# An antibody Fv against a lactose/cellobiose-specific IIA subunit

The starting design is an antibody Fv set against a helical face of the lactose/cellobiose-specific IIA subunit of a Coriobacteriales phosphotransferase system (PTS). All structures and binding changes here are computed, not measured. Numbering runs sequentially along each chain, with HC and LC marking the antibody's heavy and light chains.

Target: MDDMNKIEMACFEIIANVGSARSCFIEAIDLAGEGKIEEAEARVAEGEQFFLTGHAKHGEMIAQEAGGEHIDPSIILIHAEDQLMSAETFKILAGKFIDLAKKNA

Starting design: VH: EVQLVQSGAEVKKPGSSVKVSCKASGYSSFLYATSWVRQAPGQGLEWMGVIIAYFGITNYAQKFQGRVTITADESTSTAYMELSSLRSEDTAVYYCARQDFDWGVRGVYWGQGTLVTVSS VL: NFMLTQPHSVSESPGKTVTISCTRSSGSIDSYPVQWYQQRPGSAPTTVIYENYQRPSGVPDRFSGSIDSSSNSASLTISGLKTEDEADYYCQSIDYSSFVEVFGGGTKLTVL

The predicted pose of the binder on its target:
């Protein structure tokens, strides 16, 4: 696999993992709305594992560029970045909805 | 949502090749992977390989390496699987499956299957 | 390389609950998301669960997925069994770093 294919596969891996994380966080919000607090917390923990996997892959790319290997910007790289931010936002929101559900229990 | 329509059934001689098509419709995205999976009579699902069409990246199951070629034509939203040097053991239903990662269509979608019969 | 192992068959009465297991032979079940497919006789597979827990549109909420890290397995649970649930069920994992896929051997569900 040449260098361009490796970068593209890394971006796709990030998108796939943080998409799975986001799905978990959205499900946690739904569980909290149903009053299933322990299940919601478990779902956040599972989503965080996917998020950390994607975030670690992104960190490898940052380390590569900091070490002097230029990575050309591309639409797929920009999309990997926006999907990381989207997943992190839903993680924060899931935590806040769980807190709200605990107070209204 | 995403619909996958495959080409029709084929009857082939041993030693020949078959090329099955899989046309996607219903949503346009580049965030997907198309896989080919076969099922011999009375057997389970057997993965053959995958293409990530936007990047032209393929990966094949070791069992089929050297005999299978998976391609895609993005202009027609169609993936292809070609299996060469056919044997009677290759008689099976061949499915395409598409995993989409875009939010609106995220999930896995299956084609209807294509029966390939290899007989003399 | 790893395998996904499913029981060959399970059976249960209408209205009851069944759980179908999918055990990973090496490495962690947590590493790759698990999908579940339903295949009725003579038909193509259809997706009932993707990414461990997610139901596609049109799949009833009596279908649910779960992950058990201690037994290194995934499970599909079908509650309120109906006769139309009689089918073969396959689990699958996708390695997102290479998009290599692994299928379980399939489980025949009989509703008696």
């Amino acid at each position: 696999m040449d260098d361009m294919n490796k970068i593209e596969m890394a971006c796709f891996e990030i998108i796939a993992n943080v998409g799975s994380a986001r799905s978990c966080f959205i499900e946690a919000i739904d569980l909290a709305g149903e009053g299933k607090i322990e299940e919601a917390e478990a779902r956040v923990a599972e989503g965080e594992q996917f998020f950390l996997t994607g975030h670690a892959k992104h960190g490898e790319m940052i380390a590569q560029e900091a070490g002097g290997e230029h990575i050309d910007p591309s639409i797929i790289l920009i999309h990997a970045e926006d999907q990381l931010m989207s997943a992190e936002t839903f993680k924060i929101l899931a935590g806040k909805f769980i807190d709200l559900a605990k107070k209204n229990a | 949502e995403v619909q996958l329509v495959q080409s029709g059934a084929e009857v082939k001689k041993p030693g020949s090749s078959v090329k099955v098509s899989c046309k996607a419709s219903g949503y346009s995205s580049f965030l997907y992977a198309t896989s080919w999976v076969r099922q011999a009579p009375g057997q389970g699902l057997e993965w053959m390989g995958v293409i990530i069409a936007y990047f032209g990246i393929t990966n094949y199951a070791q069992k089929f390496q050297g005999r299978v070629t998976i391609t895609a034509d993005e202009s027609t939203s169609t993936a292809y699987m070609e299996l060469s040097s056919l044997r009677s053991e290759d008689t099976a239903v061949y499915y395409c499956a598409r995993q989409d990662f875009d939010w609106g269509v995220r999930g896995v979608y299956w084609g209807q299957g294509t029966l390939v019969t290899v007989s003399s | 390389n790893f395998m996904l192992t499913q029981p060959h068959s399970v059976s249960e009465s209408p209205g009851k609950t069944v759980t179908i297991s999918c055990t990973r032979s090496s490495g962690s079940i947590d590493s790759y998301p698990v999908q579940w497919y339903q295949q009725r006789p003579g038909s193509a597979p259809t997706t009932v669960i993707y990414e461990n827990y997610q139901r596609p549109s049109g799949v009833p909420d009596r279908f649910s997925g779960s992950i058990d890290s201690s037994s290194n397995s995934a499970s599909l649970t079908i509650s309120g069994l109906k006769t139309e649930d009689e089918a073969d069920y396959y689990c699958q994992s996708i390695d997102y770093s290479s998009f290599v896929e692994v299928f379980g051997g399939g489980t025949k569900l009989t509703v008696l």

HC Leu31, Ile52 and Phe101 and LC Phe99 gather around target Phe12, flanked by HC Phe55 and Ile57. HC Arg106 and LC Glu51 hydrogen-bond to target Ser20, while CDR-L2 also meets a charged patch formed by target Glu27, Arg43 and Glu46. This Fv is the first working design, the standard for comparison until a variant outranks it.

## HC F101G

HC Phe101, in CDR-H3, rests against target Phe12 and Ala16. Swapping it for glycine likely disfavors complex formation, and the working design stands.

The variant cannot be placed reliably on the target. Losing the ring plausibly uncovers a nonpolar patch, and glycine may also loosen the loop.

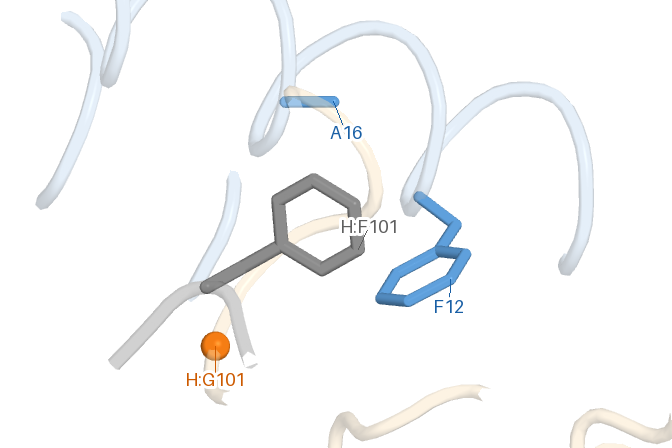
HC F101G is overlaid on the earlier pose by target Phe12 and Ala16, with the old side chain gray, the new residue orange and target residues blue. Only one of the repeated predictions is pictured each time, with dashes for its possible hydrogen bonds; the text counts only contacts that most of the models share.

## HC L31V, LC Y53V and LC Y96F

HC Leu31 touches target Phe12 and His79, and LC Tyr96 touches target Ala16 and Asn17. LC Tyr53 lies against target Cys24, Arg43 and Glu46, hydrogen-bonding to the last. Checked in silico, the three swaps look like a wash, and none is kept.

HC Val31 meets target Phe12 and Ile15, LC Phe96 meets Phe12 and Ala16, and LC Val53 retains only Arg43. Gains elsewhere, including a hydrogen bond from HC Asp102 to target His79, may offset the losses.

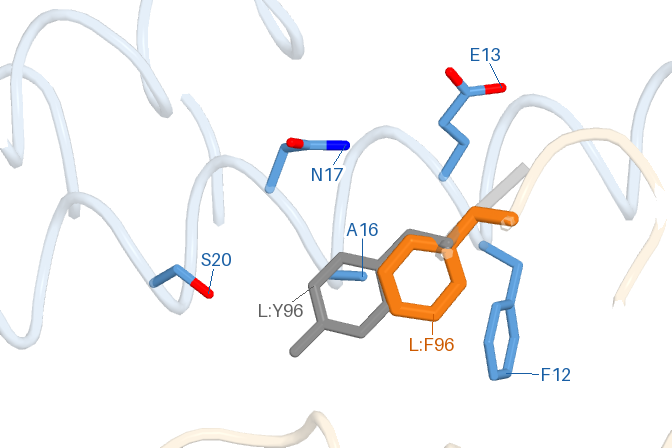
LC Y96F is shown with target Phe12, Ala16 and Asn17.

## LC D30G and LC Y53H

LC Asp30, in CDR-L1, has no stable partner, while LC Tyr53 sits by target Cys24, Arg43 and Glu46. With glycine and histidine in their places, the target is predicted to be engaged better than by the working design. Both swaps are carried forward.

LC His53 touches target Glu27 and hydrogen-bonds to both Arg43 and Glu46, as suits a ring that can donate and accept. LC Gly30 grazes target Gln49 and Phe50, and HC Asp102 gains a bond to target His79. The histidine offers an appealing explanation, but removing the aspartate could matter too.

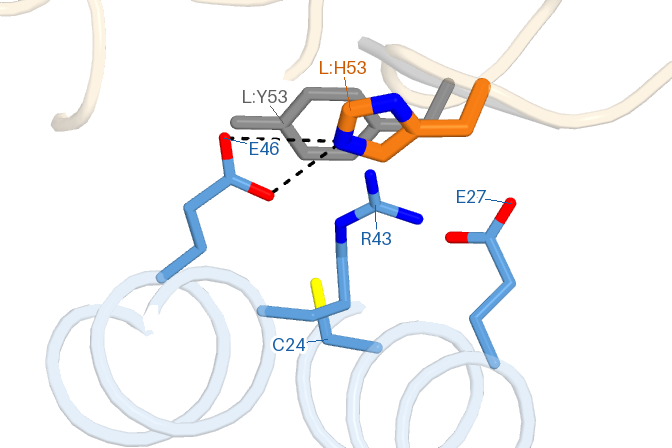
LC Y53H is shown among target Cys24, Glu27, Arg43 and Glu46.

## HC I52W and LC Y32Q

HC Ile52, in CDR-H2, presses on target Phe12, and LC Tyr32 brushes target Phe50. If we introduce tryptophan and glutamine, respectively, we can expect far looser binding. Neither is kept.

No dependable bound arrangement emerges. Tryptophan may be too bulky for the space beside target Phe12, although the lost LC ring could share the blame.

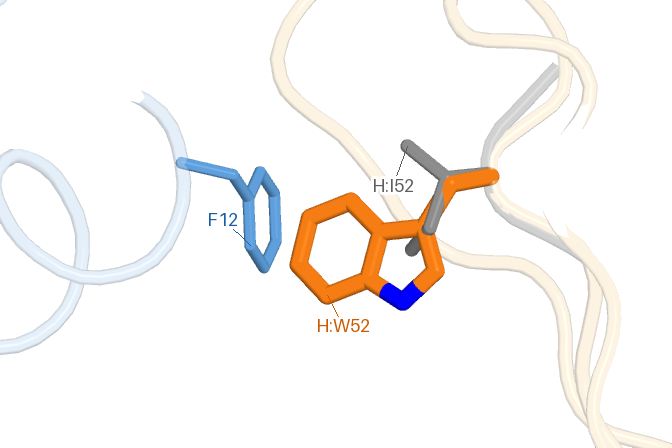
HC I52W is overlaid on the earlier pose beside target Phe12.

## LC Y96F

LC Tyr96, in CDR-L3, contacts target Ala16 in the working design. Made alone, Y96F likely leaves complex formation unaffected, so tyrosine stays.

The phenylalanine lies against target Phe12 and Ala16. Since only the hydroxyl has gone, that group appears to contribute little.

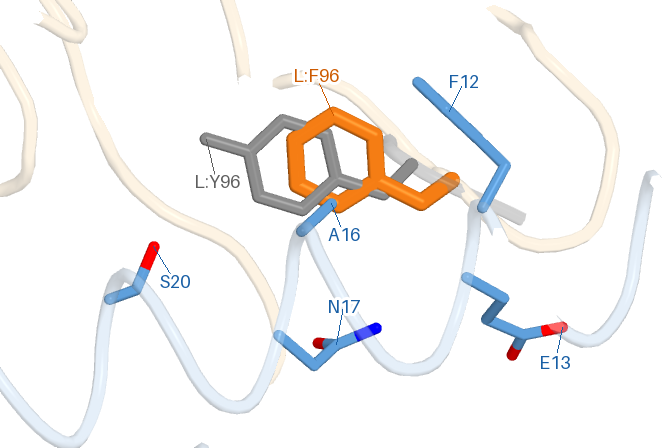
LC Y96F appears beside target Phe12, Glu13, Ala16, Asn17 and Ser20.

## HC W103P

HC Trp103, in CDR-H3, leans on target Arg22. Checked in silico, proline here looks like a downgrade and is set aside.

Proline only skims target Arg22 and Gln83, and neighboring HC Asp102 loses its bond to target His79. An indole offers arginine a broad face that proline cannot, and proline's constrained backbone may also reshape the loop.

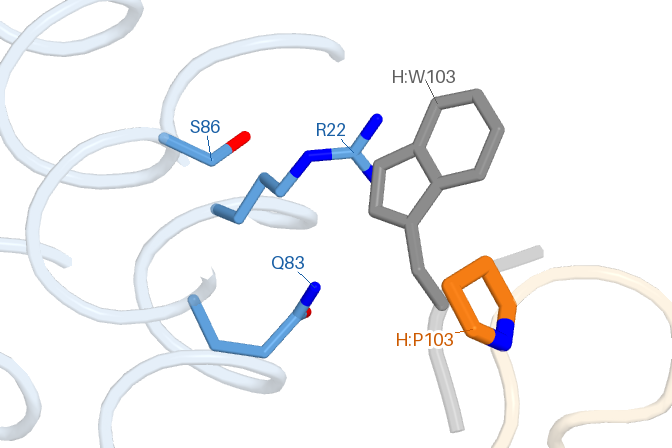
HC W103P is shown with target Arg22, Gln83 and Ser86.

## HC R106S

HC Arg106 lies over target Gly19 and hydrogen-bonds to Ser20 and the backbone of Ala16. With serine in place, the modelled target is engaged about as well as by the working design. Arginine is retained.

Serine makes no lasting contact, but HC Val105 now covers target Gly19 and HC Trp103 reaches target His79. The rest of the loop seems to compensate, so even a well-connected residue can be replaceable.

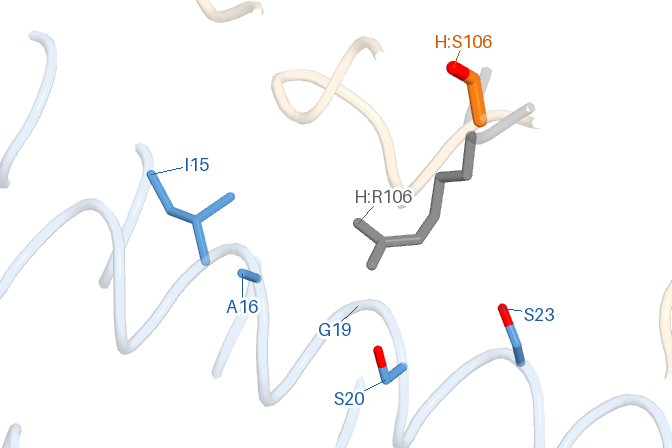
HC R106S is shown with target Ala16, Gly19 and Ser20.

## HC D102I, HC W103P and LC G30R

HC Asp102 bonds to target His79, HC Trp103 meets target Arg22, and LC Gly30 grazes target Gln49 and Phe50. If we introduce isoleucine, proline and arginine, respectively, the prediction is much looser binding. The working design is unchanged.

The variant's placement is too uncertain to read contacts from. Proline is already unfavorable alone, and the larger drop suggests an added cost from one or both of its companions.

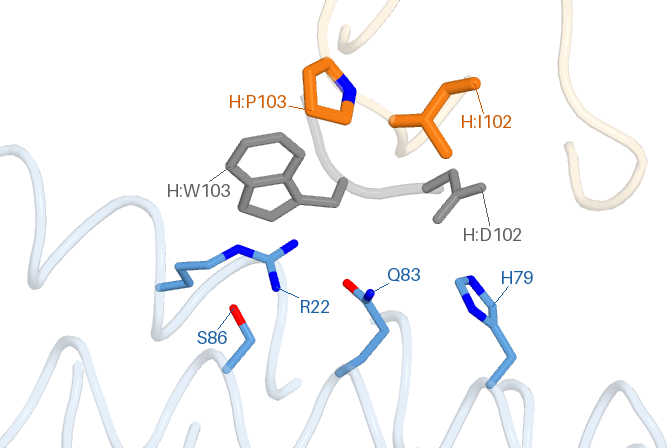
HC D102I and W103P are overlaid on the earlier pose near target Arg22 and His79.

## HC F55Y, LC Q54R and LC Y96I

HC Phe55 contacts target Glu8, Phe12 and Ile76, LC Gln54 hydrogen-bonds to target Glu27, and LC Tyr96 touches target Ala16. Together these swaps likely disfavor complex formation, and all are dropped.

LC Arg54 forms a salt bridge with target Glu27, but HC Tyr55 keeps only Ile76 and LC Ile96 shifts to Glu13. HC Ile57 also leaves target Met9, and HC Arg106 loses its backbone bond to target Ala16. The new charge pair apparently cannot repay the poorer fit elsewhere.

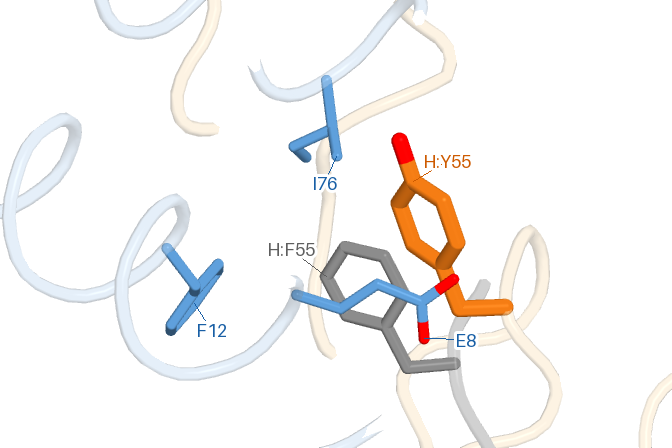
HC F55Y is shown with target Glu8, Phe12 and Ile76.

## HC F101M, LC S28R and LC H53F

HC Phe101 covers target Phe12 and Ala16, LC Ser28 just reaches target Gln49, and LC His53 bonds to target Arg43 and Glu46. In silico, the combination looks like a downgrade and is not adopted.

HC Met101 makes only glancing contact with target Phe12, Ile15 and His79, and LC Arg28 finds no regular partner. LC Phe53 rests on target Cys24, Glu27 and Arg43 without the hydrogen bonds. Either the thinner packing or the lost bonds could account for the decline.

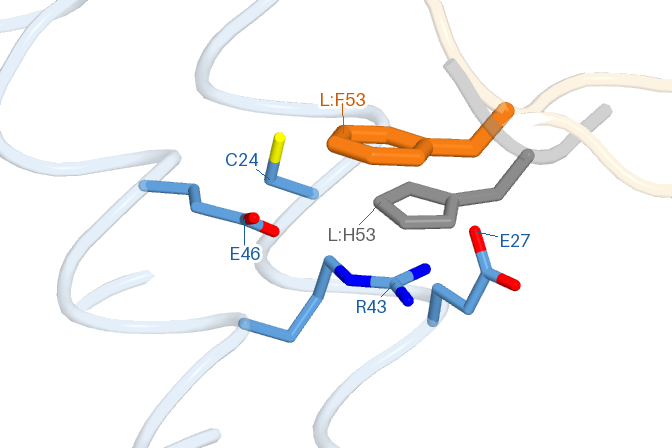
LC H53F is shown among target Cys24, Glu27, Arg43 and Glu46.

## HC L31F

HC Leu31, in CDR-H1, now touches target Phe12 and Ile15. With phenylalanine in place, predicted engagement roughly matches that of the working design, so leucine stays.

The ring keeps both contacts and adds target Ile76 and His79, while HC Asp102 loses its bond to that histidine. Added surface may simply be traded for a polar interaction.

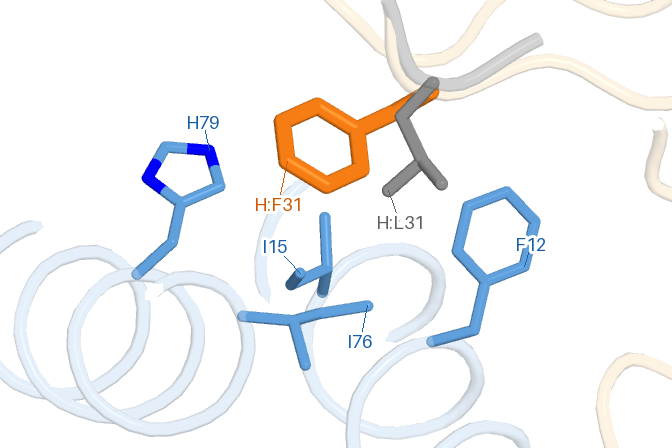
HC L31F is shown with target Phe12, Ile15, Ile76 and His79.

## HC T34I, HC Y54L and LC Y32H

Neither HC Thr34 nor HC Tyr54 contacts the target consistently, and LC Tyr32 only brushes target Phe50. If we introduce all three swaps, we can expect tighter binding. This becomes the working design.

The new HC residues remain without stable contacts, and LC His32 still only brushes target Phe50. Elsewhere, HC Arg106 settles against target Ala16 and LC Tyr96 against Phe12, while HC Asp102 loses its bond to His79. The swapped residues' contacts do not explain the gain, which may come from repositioned loops.

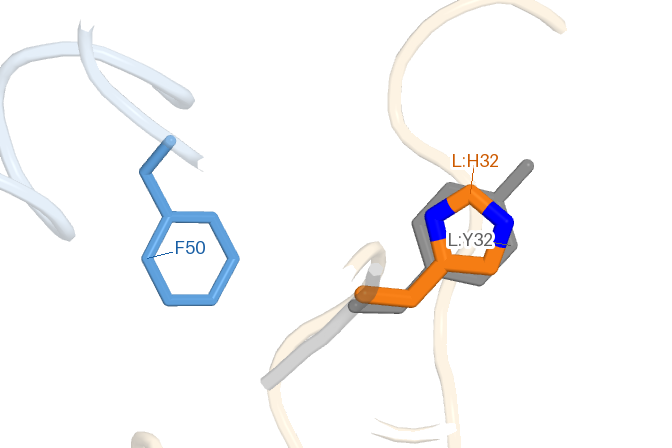
LC Y32H is shown beside target Phe50.

## HC I52L

HC Ile52 sits against target Met9 and Phe12. Swapping it for leucine likely leaves complex formation unaffected, and isoleucine is retained.

Leucine touches the same partners, suggesting that a nonpolar side chain of this size serves with either branching pattern.

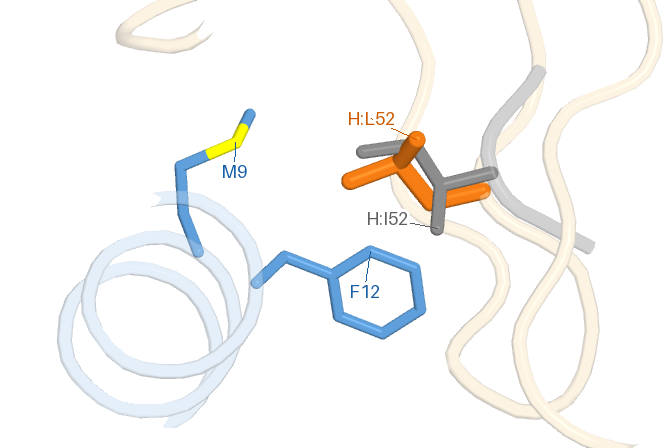
HC I52L is shown with target Met9 and Phe12.

## LC S31I

LC Ser31, in CDR-L1, makes faint contact with target Phe50. Checked in silico, isoleucine here looks like an upgrade and joins the working design.

It rests against target Gln49. Although glutamine ends in a polar amide, its methylene groups offer nonpolar surface, which isoleucine can probably cover better than serine. Made alone, this swap can take the credit.

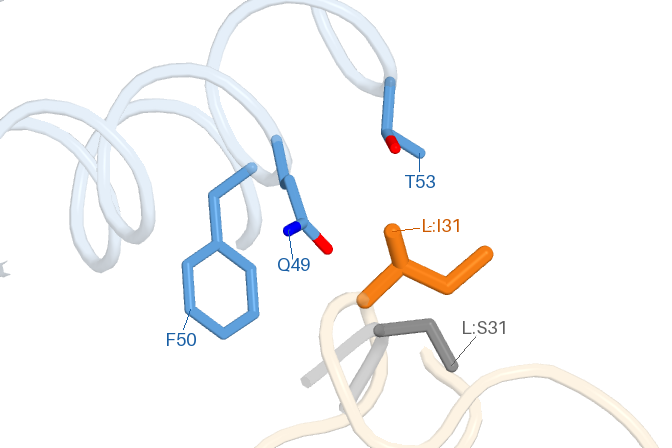
LC S31I is shown with target Gln49, Phe50 and Thr53.

## LC G30A

LC Gly30 lightly touches target Gln49 and Phe50. With alanine in place, the target is predicted to be engaged about as well as before, so glycine remains.

Alanine sits against target Gln49, and LC Ile67 gains contact with target Glu46. There seems to be room for a methyl group but little reward for it.

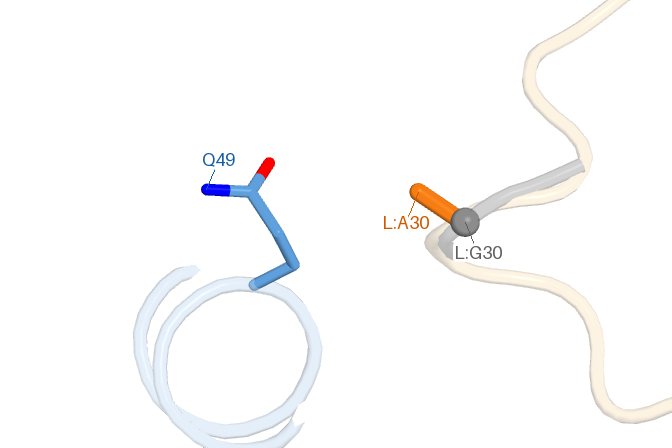
LC G30A is shown beside target Gln49.

## The resulting design and what the target favors

The best design carries HC T34I and Y54L with LC D30G, S31I, Y32H and Y53H. Its predicted binding is far better than that of the start, though the modelled interface is only moderately certain.

Final design: VH: EVQLVQSGAEVKKPGSSVKVSCKASGYSSFLYAISWVRQAPGQGLEWMGVIIALFGITNYAQKFQGRVTITADESTSTAYMELSSLRSEDTAVYYCARQDFDWGVRGVYWGQGTLVTVSS VL: NFMLTQPHSVSESPGKTVTISCTRSSGSIGIHPVQWYQQRPGSAPTTVIYENHQRPSGVPDRFSGSIDSSSNSASLTISGLKTEDEADYYCQSIDYSSFVEVFGGGTKLTVL

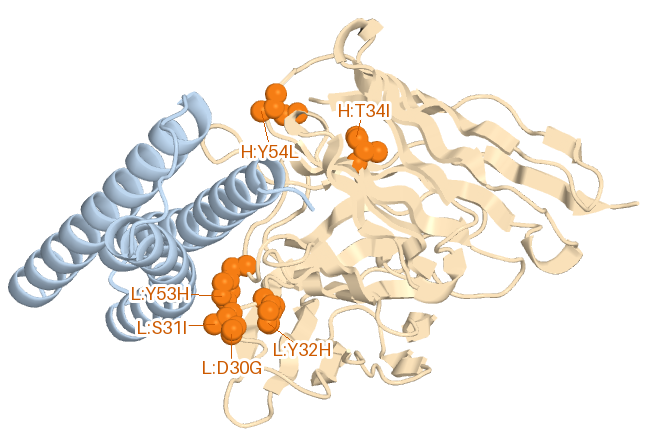
The final complex shows the target in pale blue and the Fv in pale orange, with side chains that differ from the start as orange spheres.

The predictions favor nonpolar cover over target Met9, Phe12 and Ala16: phenylalanine at HC 101, isoleucine or leucine at HC 52, leucine or phenylalanine at HC 31, and tyrosine or phenylalanine at LC 96, with HC Phe55 and Ile57 alongside. Beside target Gln49, they favor isoleucine at LC 31 and accept glycine or alanine at LC 30.

At target Glu27, Arg43 and Glu46, the favored design offers hydrogen-bonding side chains, LC His53 and Gln54, although neither position is tested alone. HC Arg106 and LC Glu51 bond to target Ser20, but the arginine appears replaceable.

The predictions argue against glycine at HC 101 and proline at HC 103. Less directly, because these swaps come only in groups, they counsel caution with tryptophan at HC 52, isoleucine at HC 102 and arginine at LC 30, and with gaining a salt bridge at the expense of packing around target Phe12.